# Side-chain replacements in a minibinder for 7-cyano-7-deazaguanine synthase

The starting design was a 66-residue, three-helix minibinder that could not be placed reliably on its target, 7-cyano-7-deazaguanine synthase from Bacillus cereus. All structures and binding changes described here were computed predictions, not measurements.

Target sequence: MKKEKAVVVFSGGQDSTTCLFWAIEQFAEVEAVTFNYNQRHKLEIDCAAKIAKELGIKHTVLDMSLLNQLAPNALTRTDMEITHEEGELPSTFVDGRNLLFLSFAAVLAKQVGARHIVTGVCETDFSGYPDCRDVFVKSLNVTLNLSMDYPFVIHTPLMWIDKAETWKLSDELGAFEFVREKTLTCYNGIIGDGCGECPACQLRKAGLDTYLQEREGANN

Starting binder sequence: MTREEALEKYVEKRLKKMRRFYKRQGRPPDEEKEERFIELAEQYFDAYEEALSPEQFVEFKKFMAA

A model of the two together, with the target as the first chain:
Amino acid sequence: MKKEKAVVVFSGGQDSTTCLFWAIEQFAEVEAVTFNYNQRHKLEIDCAAKIAKELGIKHTVLDMSLLNQLAPNALTRTDMEITHEEGELPSTFVDGRNLLFLSFAAVLAKQVGARHIVTGVCETDFSGYPDCRDVFVKSLNVTLNLSMDYPFVIHTPLMWIDKAETWKLSDELGAFEFVREKTLTCYNGIIGDGCGECPACQLRKAGLDTYLQEREGANN
Amino acid sequence: MTREEALEKYVEKRLKKMRRFYKRQGRPPDEEKEERFIELAEQYFDAYEEALSPEQFVEFKKFMAA
């Protein structure tokens, strides 16, 4: 794998940035792709672009605004204050969004000669989304290989770990401070530790506090 | 390896990870979710065994069991 190229599905948040560092460790060449589907997503896209530039990684932003024709307000961050989401995805997003994003990532990956696609989806009880399940991702991998006649491998480094373990992974990769200070998870647009109030900040902080306690050796 | 062996390896590894995840959350295993996962895994193995050539299915089994 260190002699090969990967495309990372990248949003500039904690999870996708951890996956980006994981991919840099695993592969000789890494590119990032970000999907743009609403105007309030601009802060996240700007954050992603800054991270990619700092790391010297080619960054592609794909315009997915056509999805607004199917469920315009369900895909935008302009409704974030009314969604009560857990984990990575808003509760009102279009079903099967990872199917579409991974399919477009595969098109890009073949064009740039990358066999590997990296995504930060995980299988959790609380999200329950079918397009985040391990069996779905593996089935999609087979389907993409057949449809495009190309030997893709979709990697899901976060599939079976919790938020505290995701912080641990970032630390093992030498990226803990970078991920904590430069990523955007906050629904209110505050980079780093965030606003402390929104559901995304609360989940991020709970995982961070747990990890820091475990790292200090829980002797107490 | 046989279809049954590959399926068993895939399911065993993933169930261990699911149970570890529940344990870290302070929760008991969710038997309905585990059964649903097993059913989906069997469904995909059966569908791809029928759809893939023998050579492609060998690679599918290796991929899923890894």

Each step altered the running best, initially the starting design. Residues numbered up to 66 below belong to the binder, and those above 100 to the target.

1. The replacements R to N at position 14 and Y to F at position 48 ranked far higher than the start and became the running best. The binder now had a well-defined placement, with N14 in helix 1 lying against target W160 and hydrogen bonding to it, and F48 in helix 2 resting on target S139 and V142. A compact amide and a ring without a hydroxyl may suit these largely nonpolar surfaces, but neither replacement was tested alone.

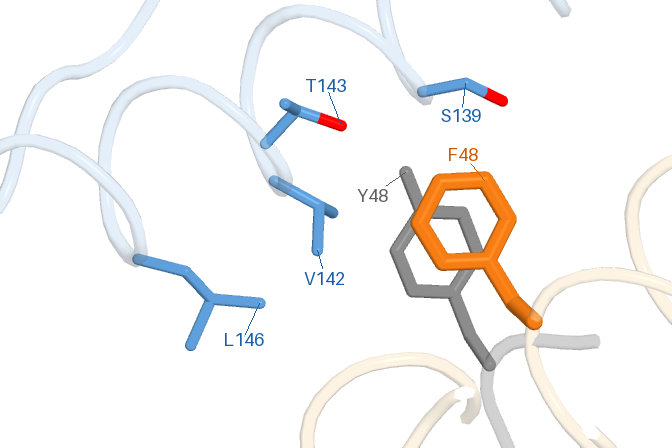
Y to F at position 48, with the old side chain in gray, the new one in orange, and target S139, V142, T143 and L146 in blue. In every panel, a dashed line is a polar contact in that particular model; a bond that most other predictions lack is treated as absent in the text.

2. Combining Q to N at position 25 with F to I at position 60 was predicted to diminish binding sharply, and both were dropped. Q25 in helix 1 had hydrogen bonded to target D162, and F60 in helix 3 had leaned on target V142. The smaller side chains may have fallen short of these partners, but the variant had no dependable placement to inspect.

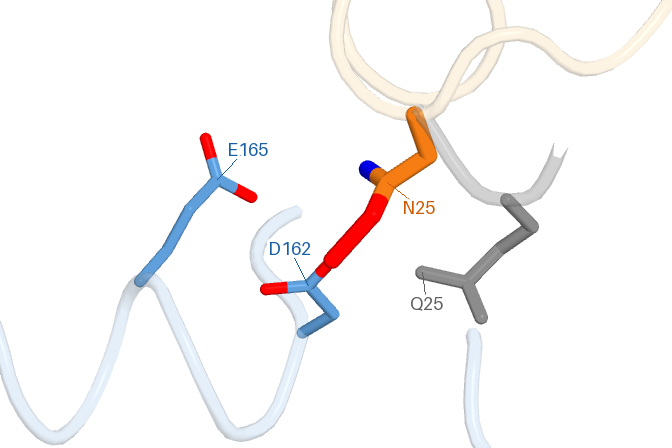
Q to N at position 25, beside target D162 and E165.

3. With F to L at position 21 and M to A at position 64, the design ranked about level with the running best, which stayed. In helix 1, F21 had touched target T124, I161 and D162, whereas L21 met F126, W160 and I161. In helix 3, the short A64 lost methionine's contact with target K138. New hydrogen bonds elsewhere may have offset this and the loss of packing by binder Y10.

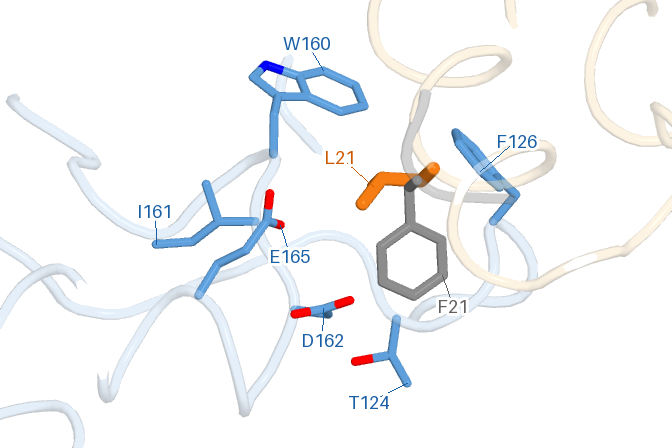
F to L at position 21, among target T124, F126, W160, I161 and D162.

4. On its own, F to L at position 21 slightly outperformed the running best in silico and was kept. Leucine gave up target T124 and D162 but lay against W160 and I161, while binder R20 gained a hydrogen bond to the W160 backbone. A smaller aliphatic group may fit this hydrophobic patch better. Comparison with step 3 suggests that A64 had carried a small cost.

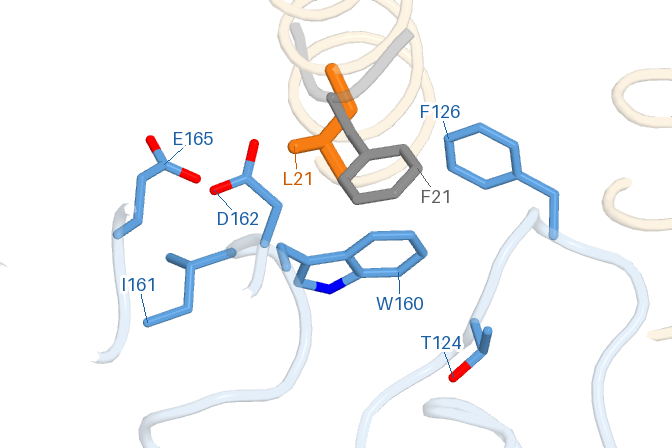
F to L at position 21, with target W160, I161 and their neighbours.

5. Predicted binding was essentially unchanged by M to L at position 18, so methionine stayed. This helix 1 position traded contact with target W160 for D125, and binder R27 gained a salt bridge to D125. The new contacts may have balanced the loss of methionine's fit against the aromatic ring.

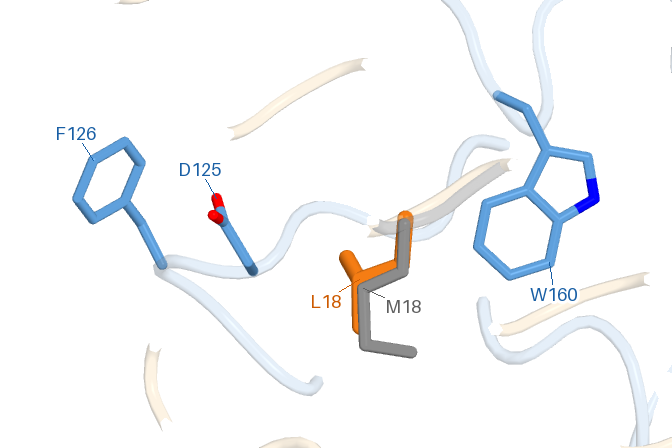
M to L at position 18, near target D125, F126 and W160.

6. The pair Y to L at position 10 and F to T at position 63 ranked about the same as the running best and was not kept. Y10 in helix 1 had hydrogen bonded to target D134 and the V135 backbone, while leucine, lacking a hydroxyl, only grazed that area. T63 in helix 3 retained target K138 and V142 but lost N141. New contacts, including a hydrogen bond from binder N14 to target D134, may have compensated.

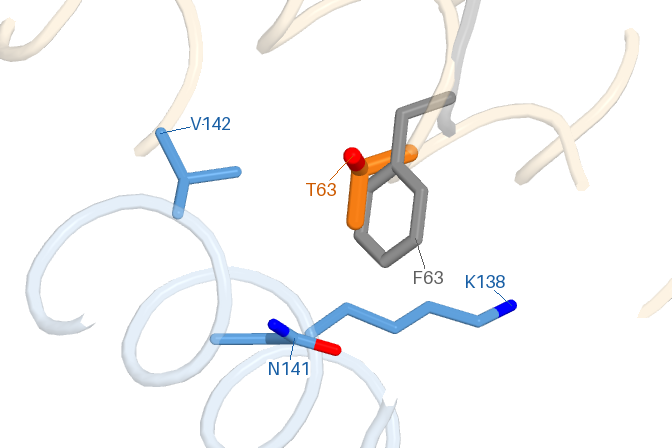
F to T at position 63, facing target K138, N141 and V142.

7. Replacing R with T at position 27 ranked lower, and arginine was retained. This loop residue had only brushed target F126, and threonine made no lasting contact. So faint a contact hardly explains the drop, though losing a positive charge near target D125 may have mattered.

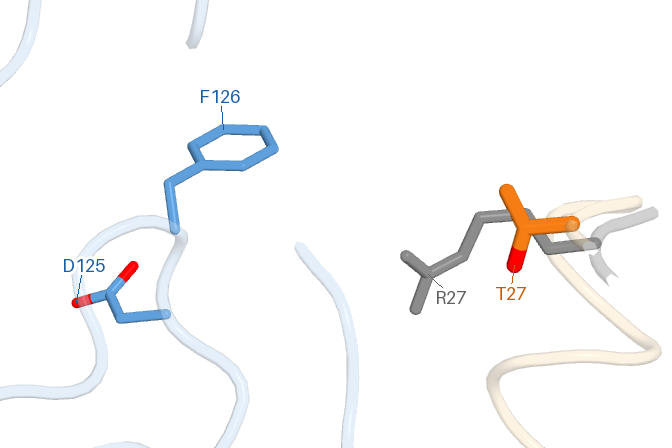
R to T at position 27, alongside target D125 and F126.

8. F to W at position 60 underperformed in silico and was set aside. Both rings rested on target V142, and binder Y22 and R27 even gained contacts with target D125. The contacts leave the result unexplained, although the larger indole may have been harder to accommodate.

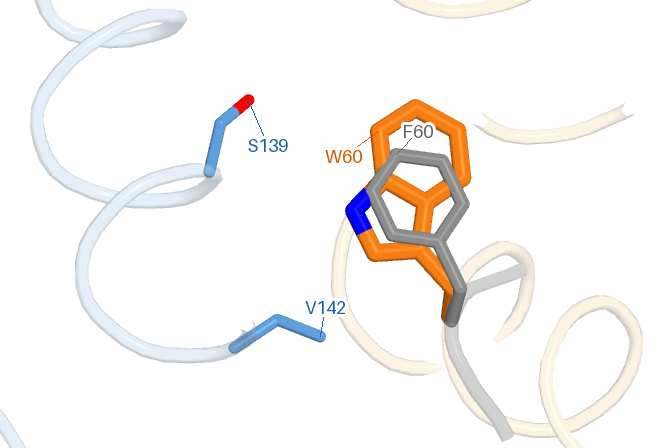
F to W at position 60, with target S139 and V142.

9. F to S at position 48 was predicted to diminish binding, so the running best stood. Phenylalanine had covered target S139 and V142, whereas serine held no steady contact, and packing shifted around target V135. A small polar side chain probably left the hydrophobic V142 less well covered.

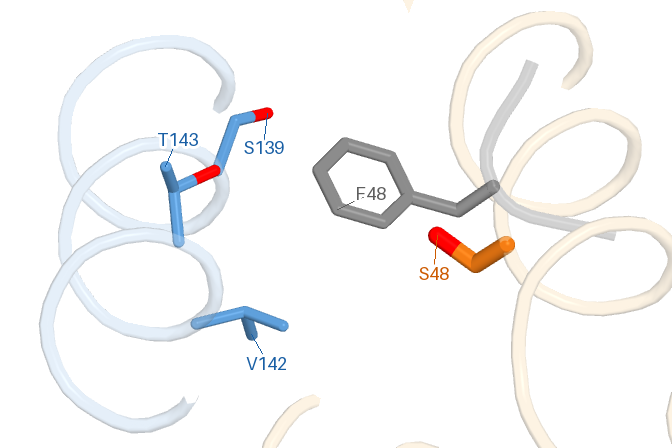
F to S at position 48, near target S139, V142 and T143.

10. The variant with F to Y at position 63 ranked far lower and was discarded. Tyrosine kept the contacts with target K138, N141 and V142 and added a hydrogen bond to N141, while binder Y44 lost target F136. These changes do not readily explain so large a fall. One possibility is that stripping water from the hydroxyl cost more than its hydrogen bond returned.

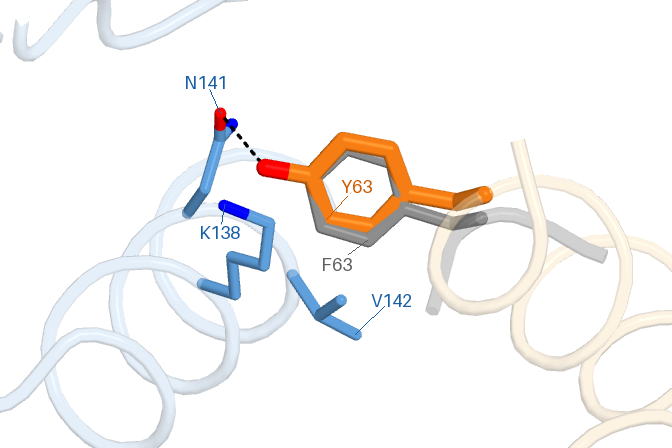
F to Y at position 63, beside target K138, N141 and V142.

11. Y to M at position 44 was predicted to boost binding greatly and entered the running best. In helix 2, tyrosine had touched target V135, F136 and S139. Methionine kept V135 and S139, and binder F37 and L40 now also reached V135. A flexible, nonpolar chain may have let the whole helix settle more snugly than the rigid ring allowed.

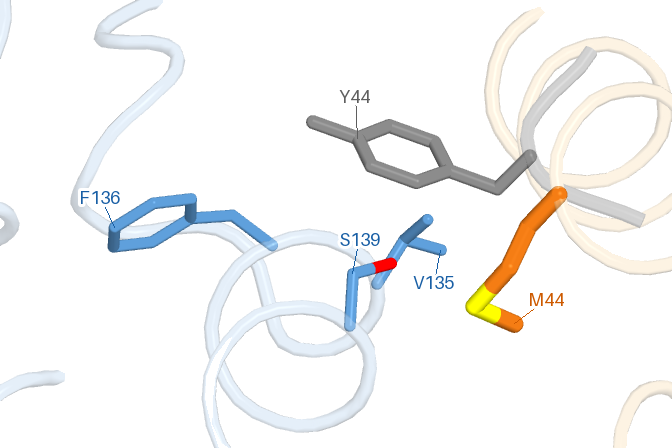
Y to M at position 44, with target V135, F136 and S139.

12. Together, L to F at position 21 and R to N at position 24 underperformed in silico, and neither was kept. F21 exchanged target W160 for D162. R24 in helix 1 had formed salt bridges with target D162, E165 and E214, but the short, neutral N24 managed only a hydrogen bond to E165. Lost charge pairing is a plausible cause, though undoing step 4 may have contributed.

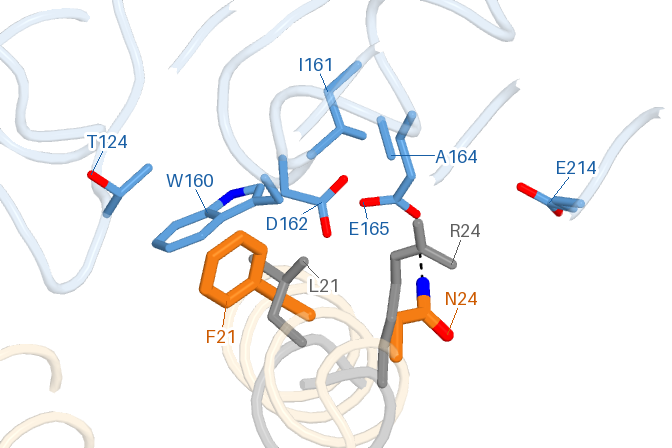
L to F at position 21 and R to N at position 24, among target T124, W160, I161, D162, E165 and E214.

13. A lower ranking followed L to V at position 52, leaving leucine in place. Either loop residue only skimmed target L146, so the local contacts offer no explanation. Farther away, binder L21 slipped from target W160 and I161 to D162, suggesting an indirect effect.

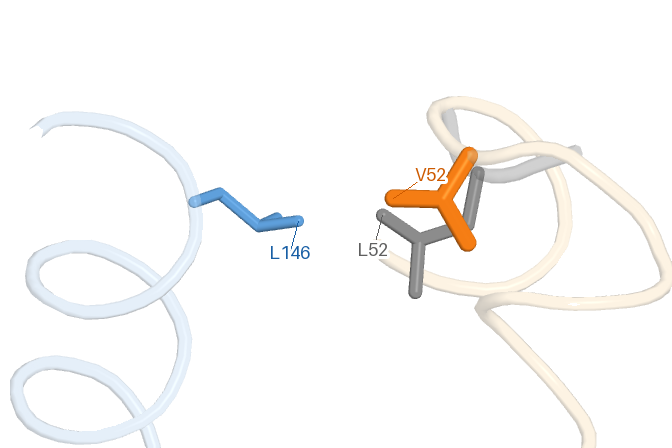
L to V at position 52, next to target L146.

14. R to L at position 36 made no appreciable difference to predicted binding and was not adopted. R36 in helix 2 had sat close to target R133, another positive residue, which leucine touched only lightly. Removing the like charge might have been expected to help, but the repulsion may have been mild, or offset by binder Y10 losing its hydrogen bond to the target V135 backbone.

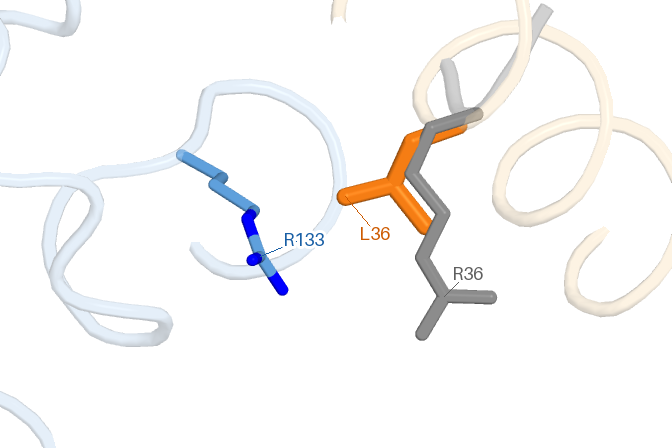
R to L at position 36, opposite target R133.

15. With F to T at position 48, the design ranked lower, and phenylalanine stayed. Threonine lost target S139 and scarcely reached V142, and binder F63 also lost target N141 and V142. As with serine, the likely problem was too little nonpolar bulk.

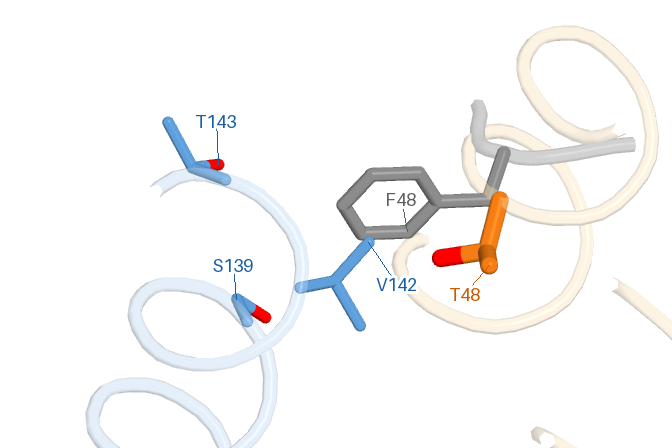
F to T at position 48, beside target S139, V142 and T143.

16. R to F at position 20 plus R to W at position 36 underperformed by a wide margin in silico and was dropped. The binder could no longer be placed with confidence. R20 in helix 1 had formed a salt bridge with target E165 and a hydrogen bond to the W160 backbone, neither of which a phenyl ring can supply. A bulky tryptophan near target R133 could also have been responsible.

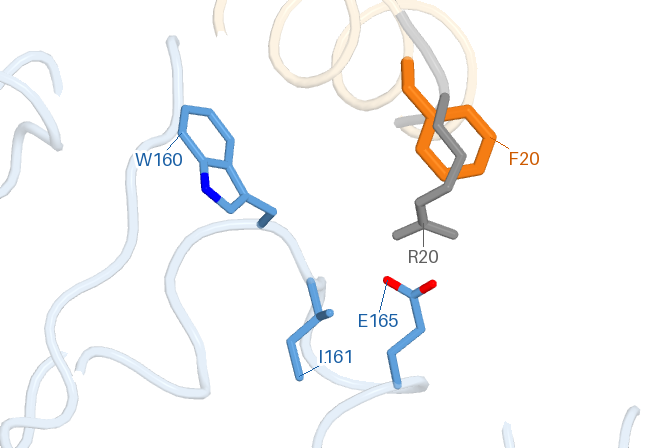
R to F at position 20, near target W160, I161 and E165.

17. R to F at position 24 with L to M at position 52 ranked far lower, leaving the running best unchanged. F24 touched target E165 but lost arginine's salt bridges, while M52 made only glancing contact with target L146 and, newly, V142. As in step 12, this suggests that the acidic patch favors a positive partner, although position 24 was never changed alone.

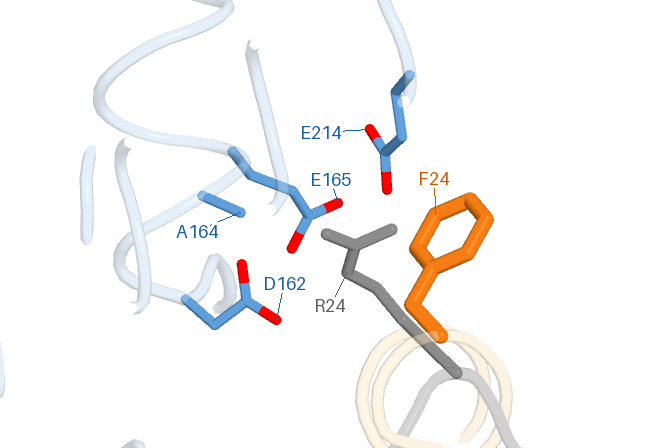
R to F at position 24, facing target D162, A164, E165 and E214.

The best design overall came from step 11 and ranked far higher than the start, with a confidently predicted interface. It carried R to N at position 14, F to L at position 21, Y to M at position 44 and Y to F at position 48.

Final binder sequence: MTREEALEKYVEKNLKKMRRLYKRQGRPPDEEKEERFIELAEQMFDAFEEALSPEQFVEFKKFMAA

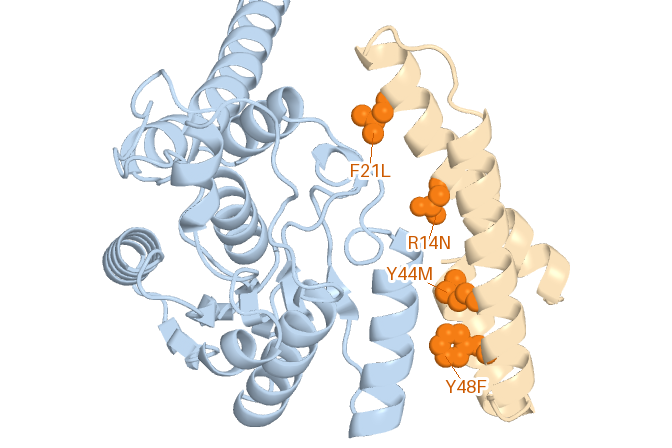
The whole final complex, with the target in pale blue, the binder in pale orange and the side chains that differ from the start as orange spheres.

On binder helix 1, the predictions favor modestly sized side chains around target W160 and I161, notably N14 and L21, with methionine or leucine at position 18. They also favor keeping R20 and R24 beside the acidic target patch of D162, E165 and E214, although the evidence for these arginines and for N14 came from paired replacements. Along the target helix from V135 to V142, they favor nonpolar cover: a flexible methionine at binder position 44, supported by F37 and L40, and phenylalanines at 48, 60 and 63, though threonine at 63 was tolerated alongside leucine at 10.

The predictions argue against small polar residues at binder position 48, tyrosine at 44 or 63, tryptophan at 60, and neutral residues facing the acidic patch. They also favor leaving loop residues R27 and L52 alone, since shortening either lowered the ranking despite its faint contact with the target.